# Designing a minibinder against 2-dehydro-3-deoxy-phosphogluconate aldolase

The site on this bacterial 2-dehydro-3-deoxy-phosphogluconate aldolase posed a problem of mixed chemistry. Formed mostly by loops, it set leucine, proline and aromatic side chains among positive charges and exposed backbone, so a binder had to cover nonpolar surface without leaving polar groups unpartnered.

Target sequence: MSKTHLFEQVAAKKIIPVVKLDRVSDAKPLGEALCKGGLPVAEVTFRTEAAEESIRIMRKEFPEMMVGAGTVLNVEQARRALDAGATFLVAPGFCRSVVEFAIDNHLPVFPGTCTPSEAMAAMEYNLSVVKFFPALQYGGLGTIKALAAPFPSLKFMPTGGINASNVLEFLAFDKVIACGGSWMVKDSLINEGNFEEIARLTAEAVTLVSR

Starting minibinder, 94 residues: SLLGKMEELIERMEEVIERAKKELKKGNPGIDLDDMMEVIEDYIDVIEEEGDNGEDDEEVREMREEMIKLFRELMELLEEINELKEKLKKKKSQ

Folding the sequences together gives this model.
């Protein structure tokens, strides 16, 4: 998937569900629930052993779904994500080796970026879209606006503390192309097998950010 | 408690950072990443729990700032370790 095409699809969807999967067996029903809810996008965090195989399953079963790897901390994890078919990489901070790996493999990457120094590093690599994480703890939209002013070519994906009550506020700023959030895919819903509720919350979120 | 979790995490982050710095100074290619990755994972869990609670008292803000500072230091050390490991990998393949 080309970088420009991915950015257009991310901007169109406006929400990236951030998912923690404890069991590979949940990958298919979760992907189905997200697609049924109208949000065929997932960032699957590498914080669990199930991440790599779950990405592979979602990509195979739902080939139009954007499935990225989250919490990528080193090149070995980045390579595993790439080999599993991840369509993008996300790091919680700015990790140069992961960014370089992604660029070398033509894979979109969204490093965590909250300071002017990190924004300058992103521009050094010619990145145009970055994660703003942890969003609320770093001052939320106010900090994003302040950071965006000296770096007009950057756009942001705030993640951390984003939910149904505040997502529209972030999306109203033209430098915010999408938000990361977990409220429709909470661990408890997945682990209890409550995929009907996940589909309902997903559809609700899509309606909220549409129109 | 959230404050208790933050205090314990700060202490663990400081210990892991100190150990990693000492091992990097020695040029030790066998630096154990498991402890660093575990602490990073715990940081992400705690920071997300804090964001869900929405509390904003001064003590929480001070600990949040310290955790974020330590996390950034860990990410820099992780990058140094990754670079060292890739360098040694190239030597072995020659």
């Amino acid at each position: 998937m080309s970088k420009t095409h991915l950015f257009e699809q991310v901007a169109a969807k406006k929400i990236i569900p951030v998912v923690k999967l404890d069991r590979v067996s949940d990958a298919k029903p979760l992907g189905e629930a997200l697609c049924k809810g109208g949000l065929p996008v997932a960032e699957v965090t590498f914080r669990t052993e199930a991440a790599e195989e779950s990405i592979r399953i979602m990509r195979k079963e739902f080939p139009e779904m954007m499935v990225g790897a989250g919490t990528v901390l080193n090149v070995e994890q980045a390579r595993r994500a790439l080999d599993a078919g991840a369509t993008f990489l996300v790091a919680p901070g700015f990790c140069r080796s992961v960014v370089e790996f992604a660029i070398d493999n033509h894979l979109p990457v969204f490093p965590g970026t909250c300071t002017p120094s990190e924004a300058m590093a992103a521009m050094e690599y010619n990145l145009s879209v970055v994660k703003f994480f942890p969003a609320l703890q770093y001052g939320g939209l106010g900090t994003i606006k302040a950071l965006a002013a000296p770096f007009p070519s950057l756009k942001f994906m705030p993640t951390g503390g984003i939910n149904a009550s505040n997502v529209l506020e972030f999306l109203a700023f033209d430098k915010v192309i999408a938000c990361g959030g977990s409220w429709m895919v909470k661990d408890s819903l997945i682990n209890e097998g409550n995929f009907e509720e996940i589909a309902r919350l997903t559809a609700e979120a899509v309606t909220l950010v549409s129109r | 408690s959230l404050l208790g979790k933050m205090e314990e995490l700060i202490e663990r982050m400081e210990e892991v950072i100190e150990r990693a710095k000492k091992e990097l100074k020695k040029g030790n290619p066998g630096i154990d990443l498991d402890d660093m990755m575990e602490v990073i994972e715990d940081y992400i869990d705690v920071i997300e729990e804090e964001g869900d609670n929405g509390e904003d008292d001064e003590e929480v803000r001070e600990m949040r700032e310290e955790m974020i500072k330590l996390f950034r230091e860990l990410m820099e050390l992780l990058e140094e370790i990754n670079e060292l490991k890739e360098k040694l990998k190239k030597k072995k393949s020659q």

All structures and binding effects were computed by a predictive model, and none was measured. The binder faced the site with its second and third helices. Each variant was made from, and compared with, the best design so far, called the template.

## 1. Isoleucine 47 to lysine

Predicted affinity fell sharply on changing isoleucine 47 to lysine. Binder Ile47 had rested against target Pro134 and Gln137, with a backbone hydrogen bond to the latter. The variant could not be placed reliably, which suggested that a charge suited this contact poorly.

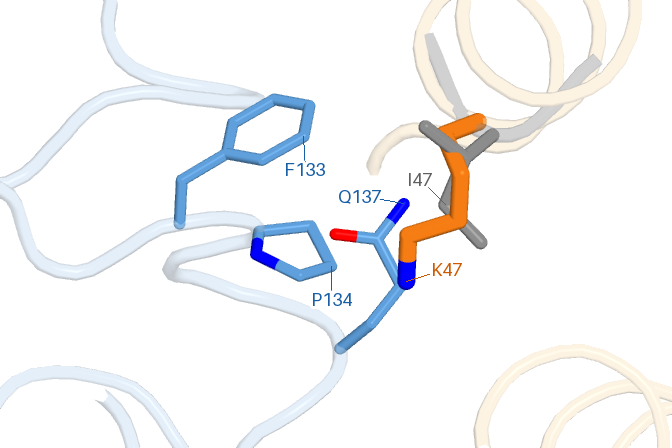
Isoleucine 47 (gray) to lysine (orange), overlaid on the template pose, with target Phe133, Pro134 and Gln137 (blue). In every panel, a dashed line is a polar contact in that particular model; some don't hold up in repeat predictions, and the text doesn't count them.

## 2. Methionine 37 to leucine

Methionine 37 to leucine left predicted affinity about the same and was not kept. Both side chains touched target Leu73, so either nonpolar shape apparently served.

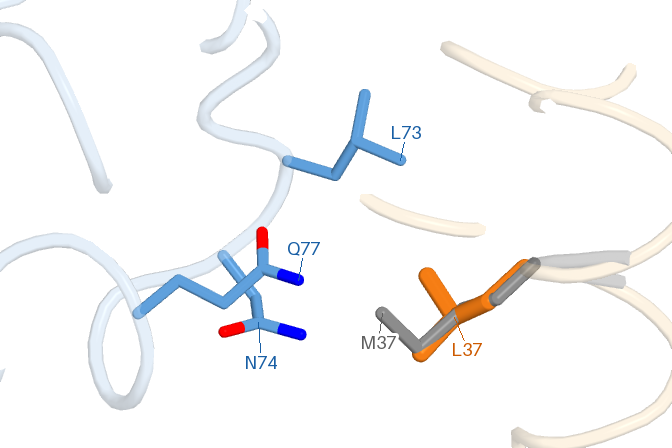
Methionine 37 to leucine, with target Leu73, Asn74 and Gln77.

## 3. Methionine 75 to leucine

With methionine 75 to leucine, the modelled interaction became far weaker. Binder Met75 had lain against target Leu73 and Gly93, and no dependable binding arrangement emerged without it. A flexible, unbranched chain may have fitted near the glycine where a forked one could not.

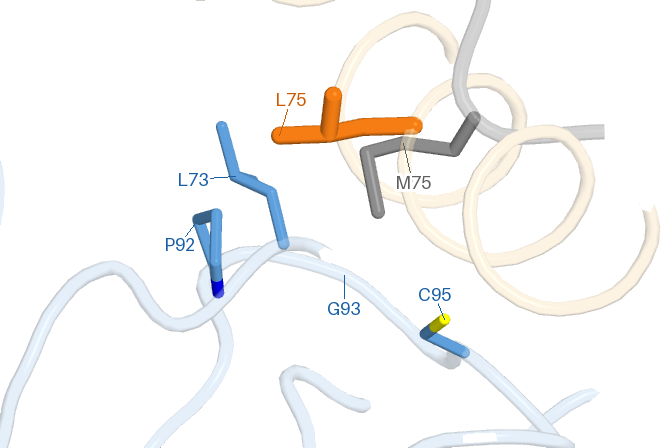
Methionine 75 to leucine, overlaid on the template pose, with target Leu73, Pro92, Gly93 and Cys95.

## 4. Glutamate 79 to aspartate

Glutamate 79 to aspartate raised predicted affinity greatly, and this variant became the template. Glutamate had merely touched target Arg96, whereas aspartate also formed a salt bridge with it, hydrogen-bonded to its backbone and contacted neighbouring Cys95. The shorter chain probably positioned the same charge better. Elsewhere, binder Met37 gained contact with target Arg47 and Thr71, and binder Tyr43 with target Phe133, while binder Met75 left target Leu73.

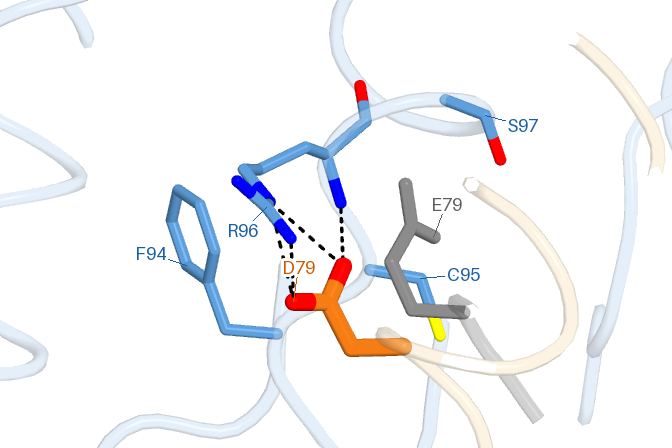
Glutamate 79 to aspartate, with target Phe94, Cys95, Arg96 and Ser97.

## 5. Leucine 33 to isoleucine

Leucine 33 to isoleucine was predicted to be tolerated, without a gain, so the template stood. Isoleucine settled against target Asn74, which leucine had only grazed, but a hydrocarbon presumably had little to offer that polar side chain.

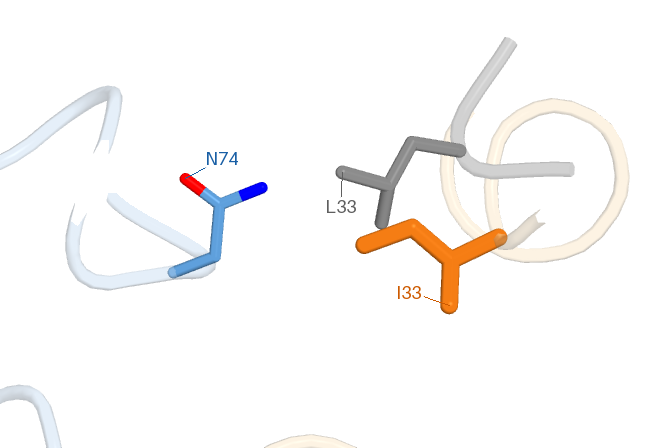
Leucine 33 to isoleucine, with the earlier binder overlaid on the new pose beside target Asn74.

## 6. Isoleucine 68 to aspartate

Predicted affinity hardly moved with isoleucine 68 to aspartate, which was not retained. Isoleucine had touched target Gln137 and Tyr138, and aspartate kept only the tyrosine contact. The position may have been exposed enough for a charge to stay hydrated.

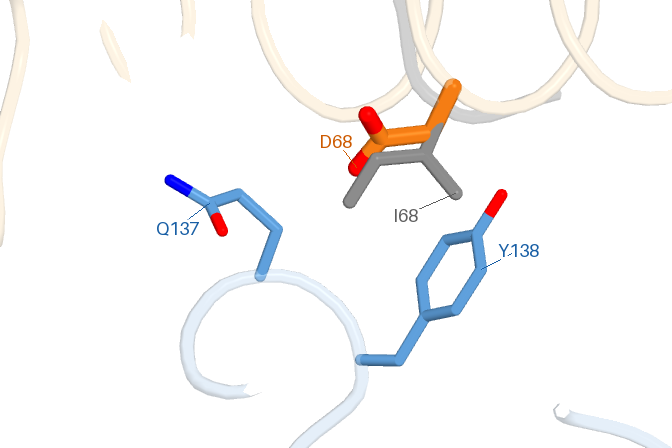
Isoleucine 68 to aspartate, with target Gln137 and Tyr138.

## 7. Glutamate 50 to aspartate and glutamate 86 to leucine

Together, glutamate 50 to aspartate and glutamate 86 to leucine left the modelled interaction essentially unchanged, and neither was kept. Binder Asp50 hydrogen-bonded to target Gln137, previously only brushed. Binder Glu86 had touched target Val75 near the like charge of Glu76, whereas leucine met target Ser97. Losses elsewhere, including binder Ile47 against target Gly160, may have offset these seemingly helpful changes.

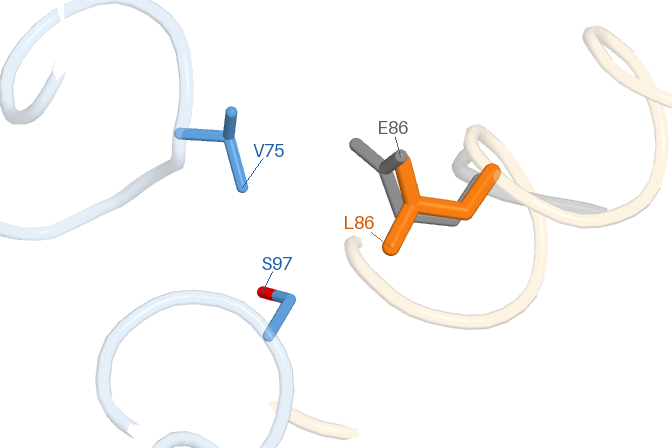
Glutamate 86 to leucine, with target Val75 and Ser97.

## 8. Isoleucine 47 to arginine and arginine 72 to aspartate

Combining isoleucine 47 to arginine with arginine 72 to aspartate made the design far less likely to bind, by the model. Binder Ile47 had contacted target Pro134, Gln137 and Gly160, while binder Arg72 had lain against target Tyr138 and hydrogen-bonded to it. The variant's placement was uncertain. A positive charge at position 47 echoed variant 1, although the charge reversal at 72 could also have contributed.

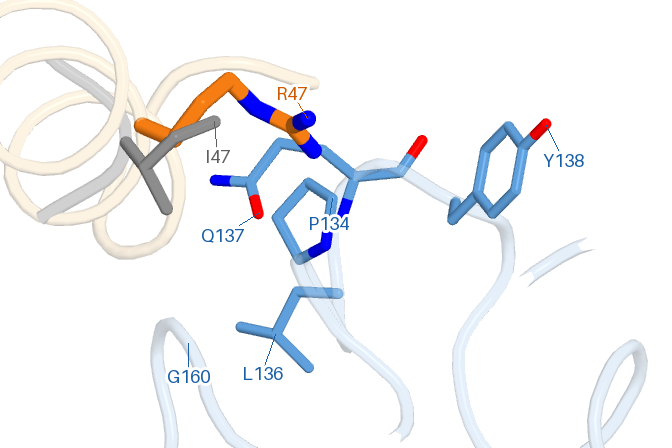
Isoleucine 47 to arginine, overlaid on the template pose, with target Pro134, Gln137, Tyr138 and Gly160.

## 9. Tyrosine 43 to histidine and glutamate 83 to alanine

Predicted affinity decreased with tyrosine 43 to histidine plus glutamate 83 to alanine. Binder Tyr43 had touched target Phe133, and binder Glu83 target Arg96, but neither replacement held a lasting contact. The lost packing may have outweighed any relief from removing a negative charge near target Glu100.

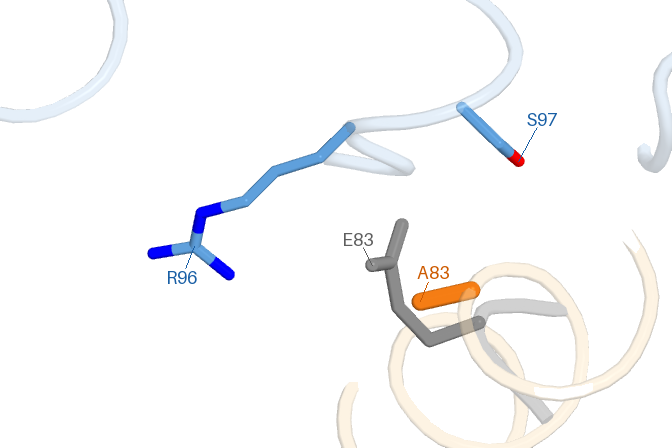
Glutamate 83 to alanine, with target Arg96 and Ser97.

## 10. Serine 93 to asparagine

Serine 93 to asparagine made no appreciable difference to predicted affinity and was set aside. Neither residue, near the binder's C-terminus, engaged the target consistently.

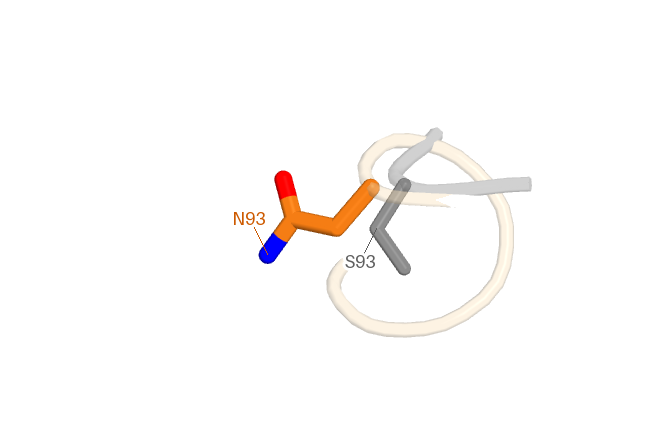
Serine 93 to asparagine, with no target residue near enough to draw.

## 11. Glutamate 41 to isoleucine and glutamate 83 to tyrosine

The modelled interaction grew stronger with glutamate 41 to isoleucine and glutamate 83 to tyrosine, and both joined Asp79 in the template. Binder position 41 still touched target Arg47 but gave up its salt bridge to target Lys20, which paired with binder Asp45 instead. Binder Tyr83 preserved the contact with target Arg96 without placing a negative charge near target Glu100. Unlike alanine, tyrosine may thus have eased repulsion while keeping the packing, though neither mutation was tested alone.

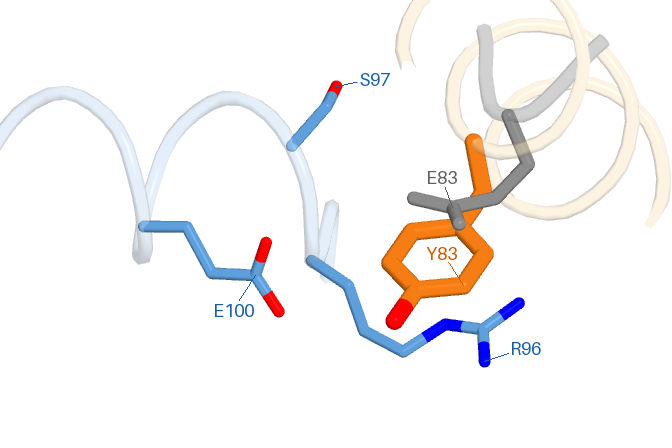
Glutamate 83 to tyrosine, with target Arg96, Ser97 and Glu100.

## 12. Isoleucine 44 to leucine and aspartate 79 to isoleucine

The pairing of isoleucine 44 to leucine with aspartate 79 to isoleucine was predicted to be severely damaging. Binder Leu44 stayed against target Arg47 and Phe133 but traded Pro92 for Thr71. Binder Ile79 touched target Phe94 and Cys95, abandoning the salt bridge and hydrogen bond to Arg96. Given variant 4, that loss was the likelier cause, but leucine could have shared the blame.

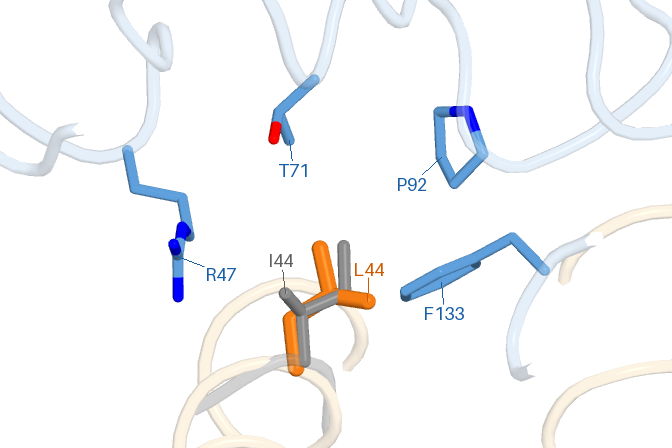
Isoleucine 44 to leucine, with target Arg47, Thr71, Pro92 and Phe133.

## 13. Glutamate 50 to glycine and leucine 78 to histidine

Predicted affinity held roughly steady after glutamate 50 to glycine and leucine 78 to histidine, and neither was carried forward. Glycine gave up only a glancing contact with target Gln137. Histidine kept leucine's packing against target Leu73 and added a hydrogen bond to its backbone, perhaps compensating for the one that binder Asn82 lost there.

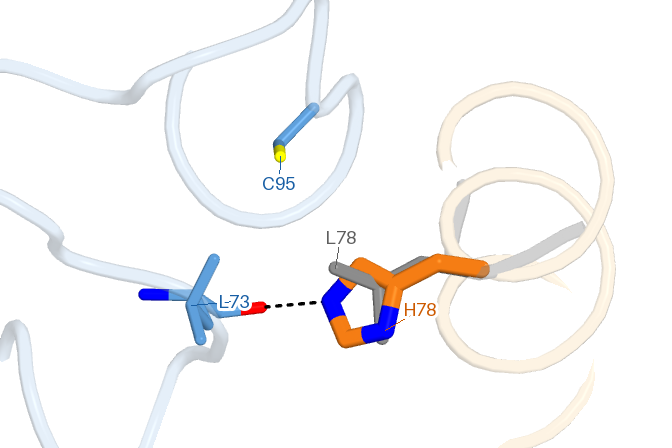
Leucine 78 to histidine, with target Leu73 and Cys95.

## 14. Aspartate 45 to tyrosine and arginine 72 to tyrosine

Changing aspartate 45 to tyrosine and arginine 72 to tyrosine weakened the modelled interaction greatly. Binder Asp45 had formed salt bridges with target Lys20 and Arg47, and binder Arg72 a hydrogen bond with target Tyr138. No trustworthy complex was predicted. A bulky, neutral ring could not replace those salt bridges, a plausible cause that remained inseparable from the change at 72.

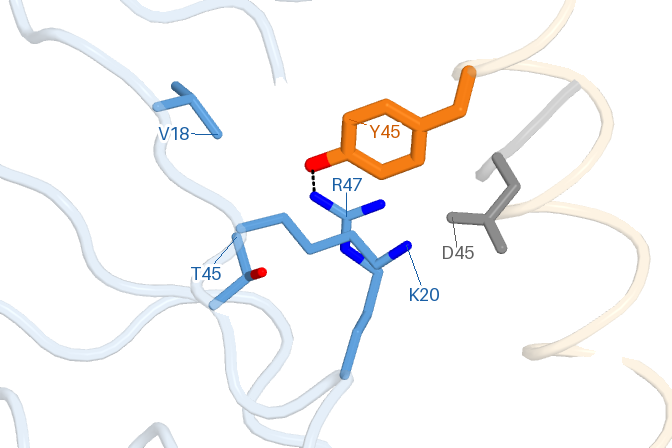
Aspartate 45 to tyrosine, with target Val18, Lys20, Thr45 and Arg47.

## 15. Isoleucine 47 to arginine and asparagine 82 to leucine

By the model, isoleucine 47 to arginine with asparagine 82 to leucine made binding much less likely. Binder Ile47 had covered target Pro134 and Gln137, and binder Asn82 had hydrogen-bonded to the backbone of target Leu73, as a leucine side chain cannot. The new contacts could not be assigned, but the result again suggested that position 47 disfavoured a long, positive side chain.

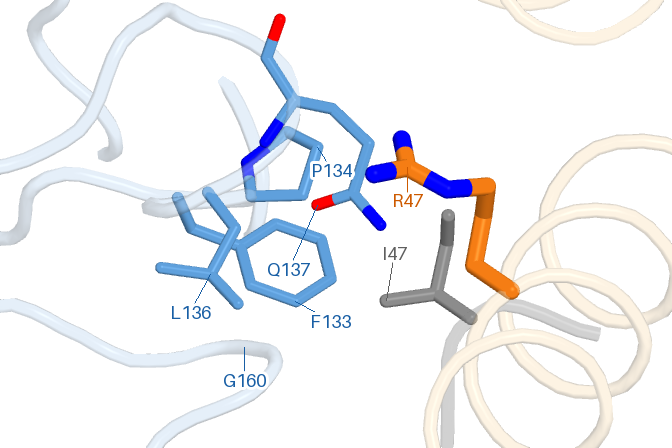
Isoleucine 47 to arginine, overlaid on the template pose, with target Phe133, Pro134, Gln137 and Gly160.

## 16. Isoleucine 44 to phenylalanine and phenylalanine 71 to tyrosine

With isoleucine 44 to phenylalanine and phenylalanine 71 to tyrosine, predicted affinity fell. Binder Phe44 kept the contacts with target Arg47, Pro92 and Phe133 and added Thr71. Binder Tyr71 hydrogen-bonded to the backbone of target Pro92 but lost phenylalanine's packing against target Phe133 and Pro134. Crowding at 44 or poorer nonpolar contact at 71 could have been responsible.

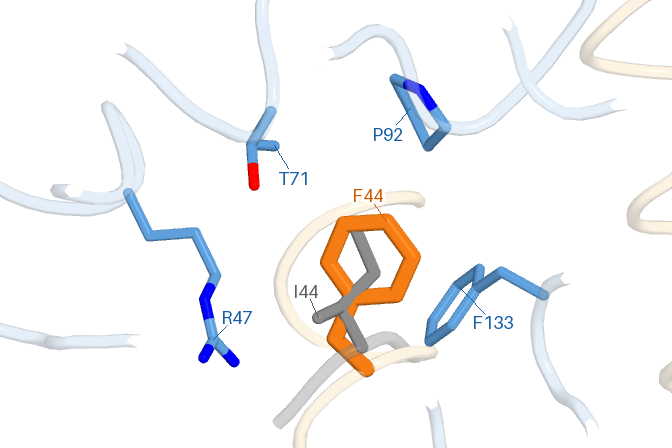
Isoleucine 44 to phenylalanine, with target Arg47, Thr71, Pro92 and Phe133.

## The resulting design

Variant 11 was the best overall, with far higher predicted affinity than the start and a confidently modelled interface. It carried glutamate 41 to isoleucine, glutamate 79 to aspartate and glutamate 83 to tyrosine.

Final sequence: SLLGKMEELIERMEEVIERAKKELKKGNPGIDLDDMMEVIIDYIDVIEEEGDNGEDDEEVREMREEMIKLFRELMELLDEINYLKEKLKKKKSQ

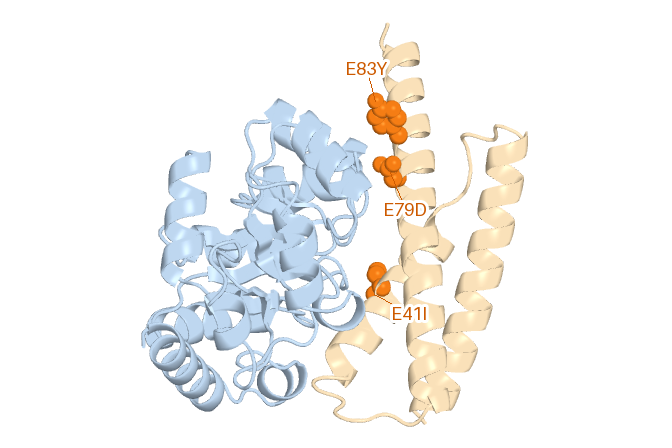
The final complex, with the target pale blue, the binder pale orange and the mutated side chains as orange spheres.

## What the predictions favoured

The predictions favoured a nonpolar centre flanked by well-placed acids. Binder Ile44, Ile47, Phe71 and Met75 covered the target loops around Pro92 and Pro134, while binder Met37, Ile40 and Leu78 surrounded target Leu73. The clearest gain came from a short acid at binder position 79, engaging both the charge and the backbone of target Arg96. Paired mutations gave less direct support for binder Asp45 beside target Lys20 and Arg47, binder Arg72 against target Tyr138, and uncharged packing residues at binder positions 41 and 83.

Binder positions 33, 37, 50, 68, 78, 86 and 93 tolerated the substitutions tried. The predictions argued against a positive charge at 47 and leucine at 75 and, less certainly, against removing the acids at 45 and 79 or reshaping the side chains at 44 and 71.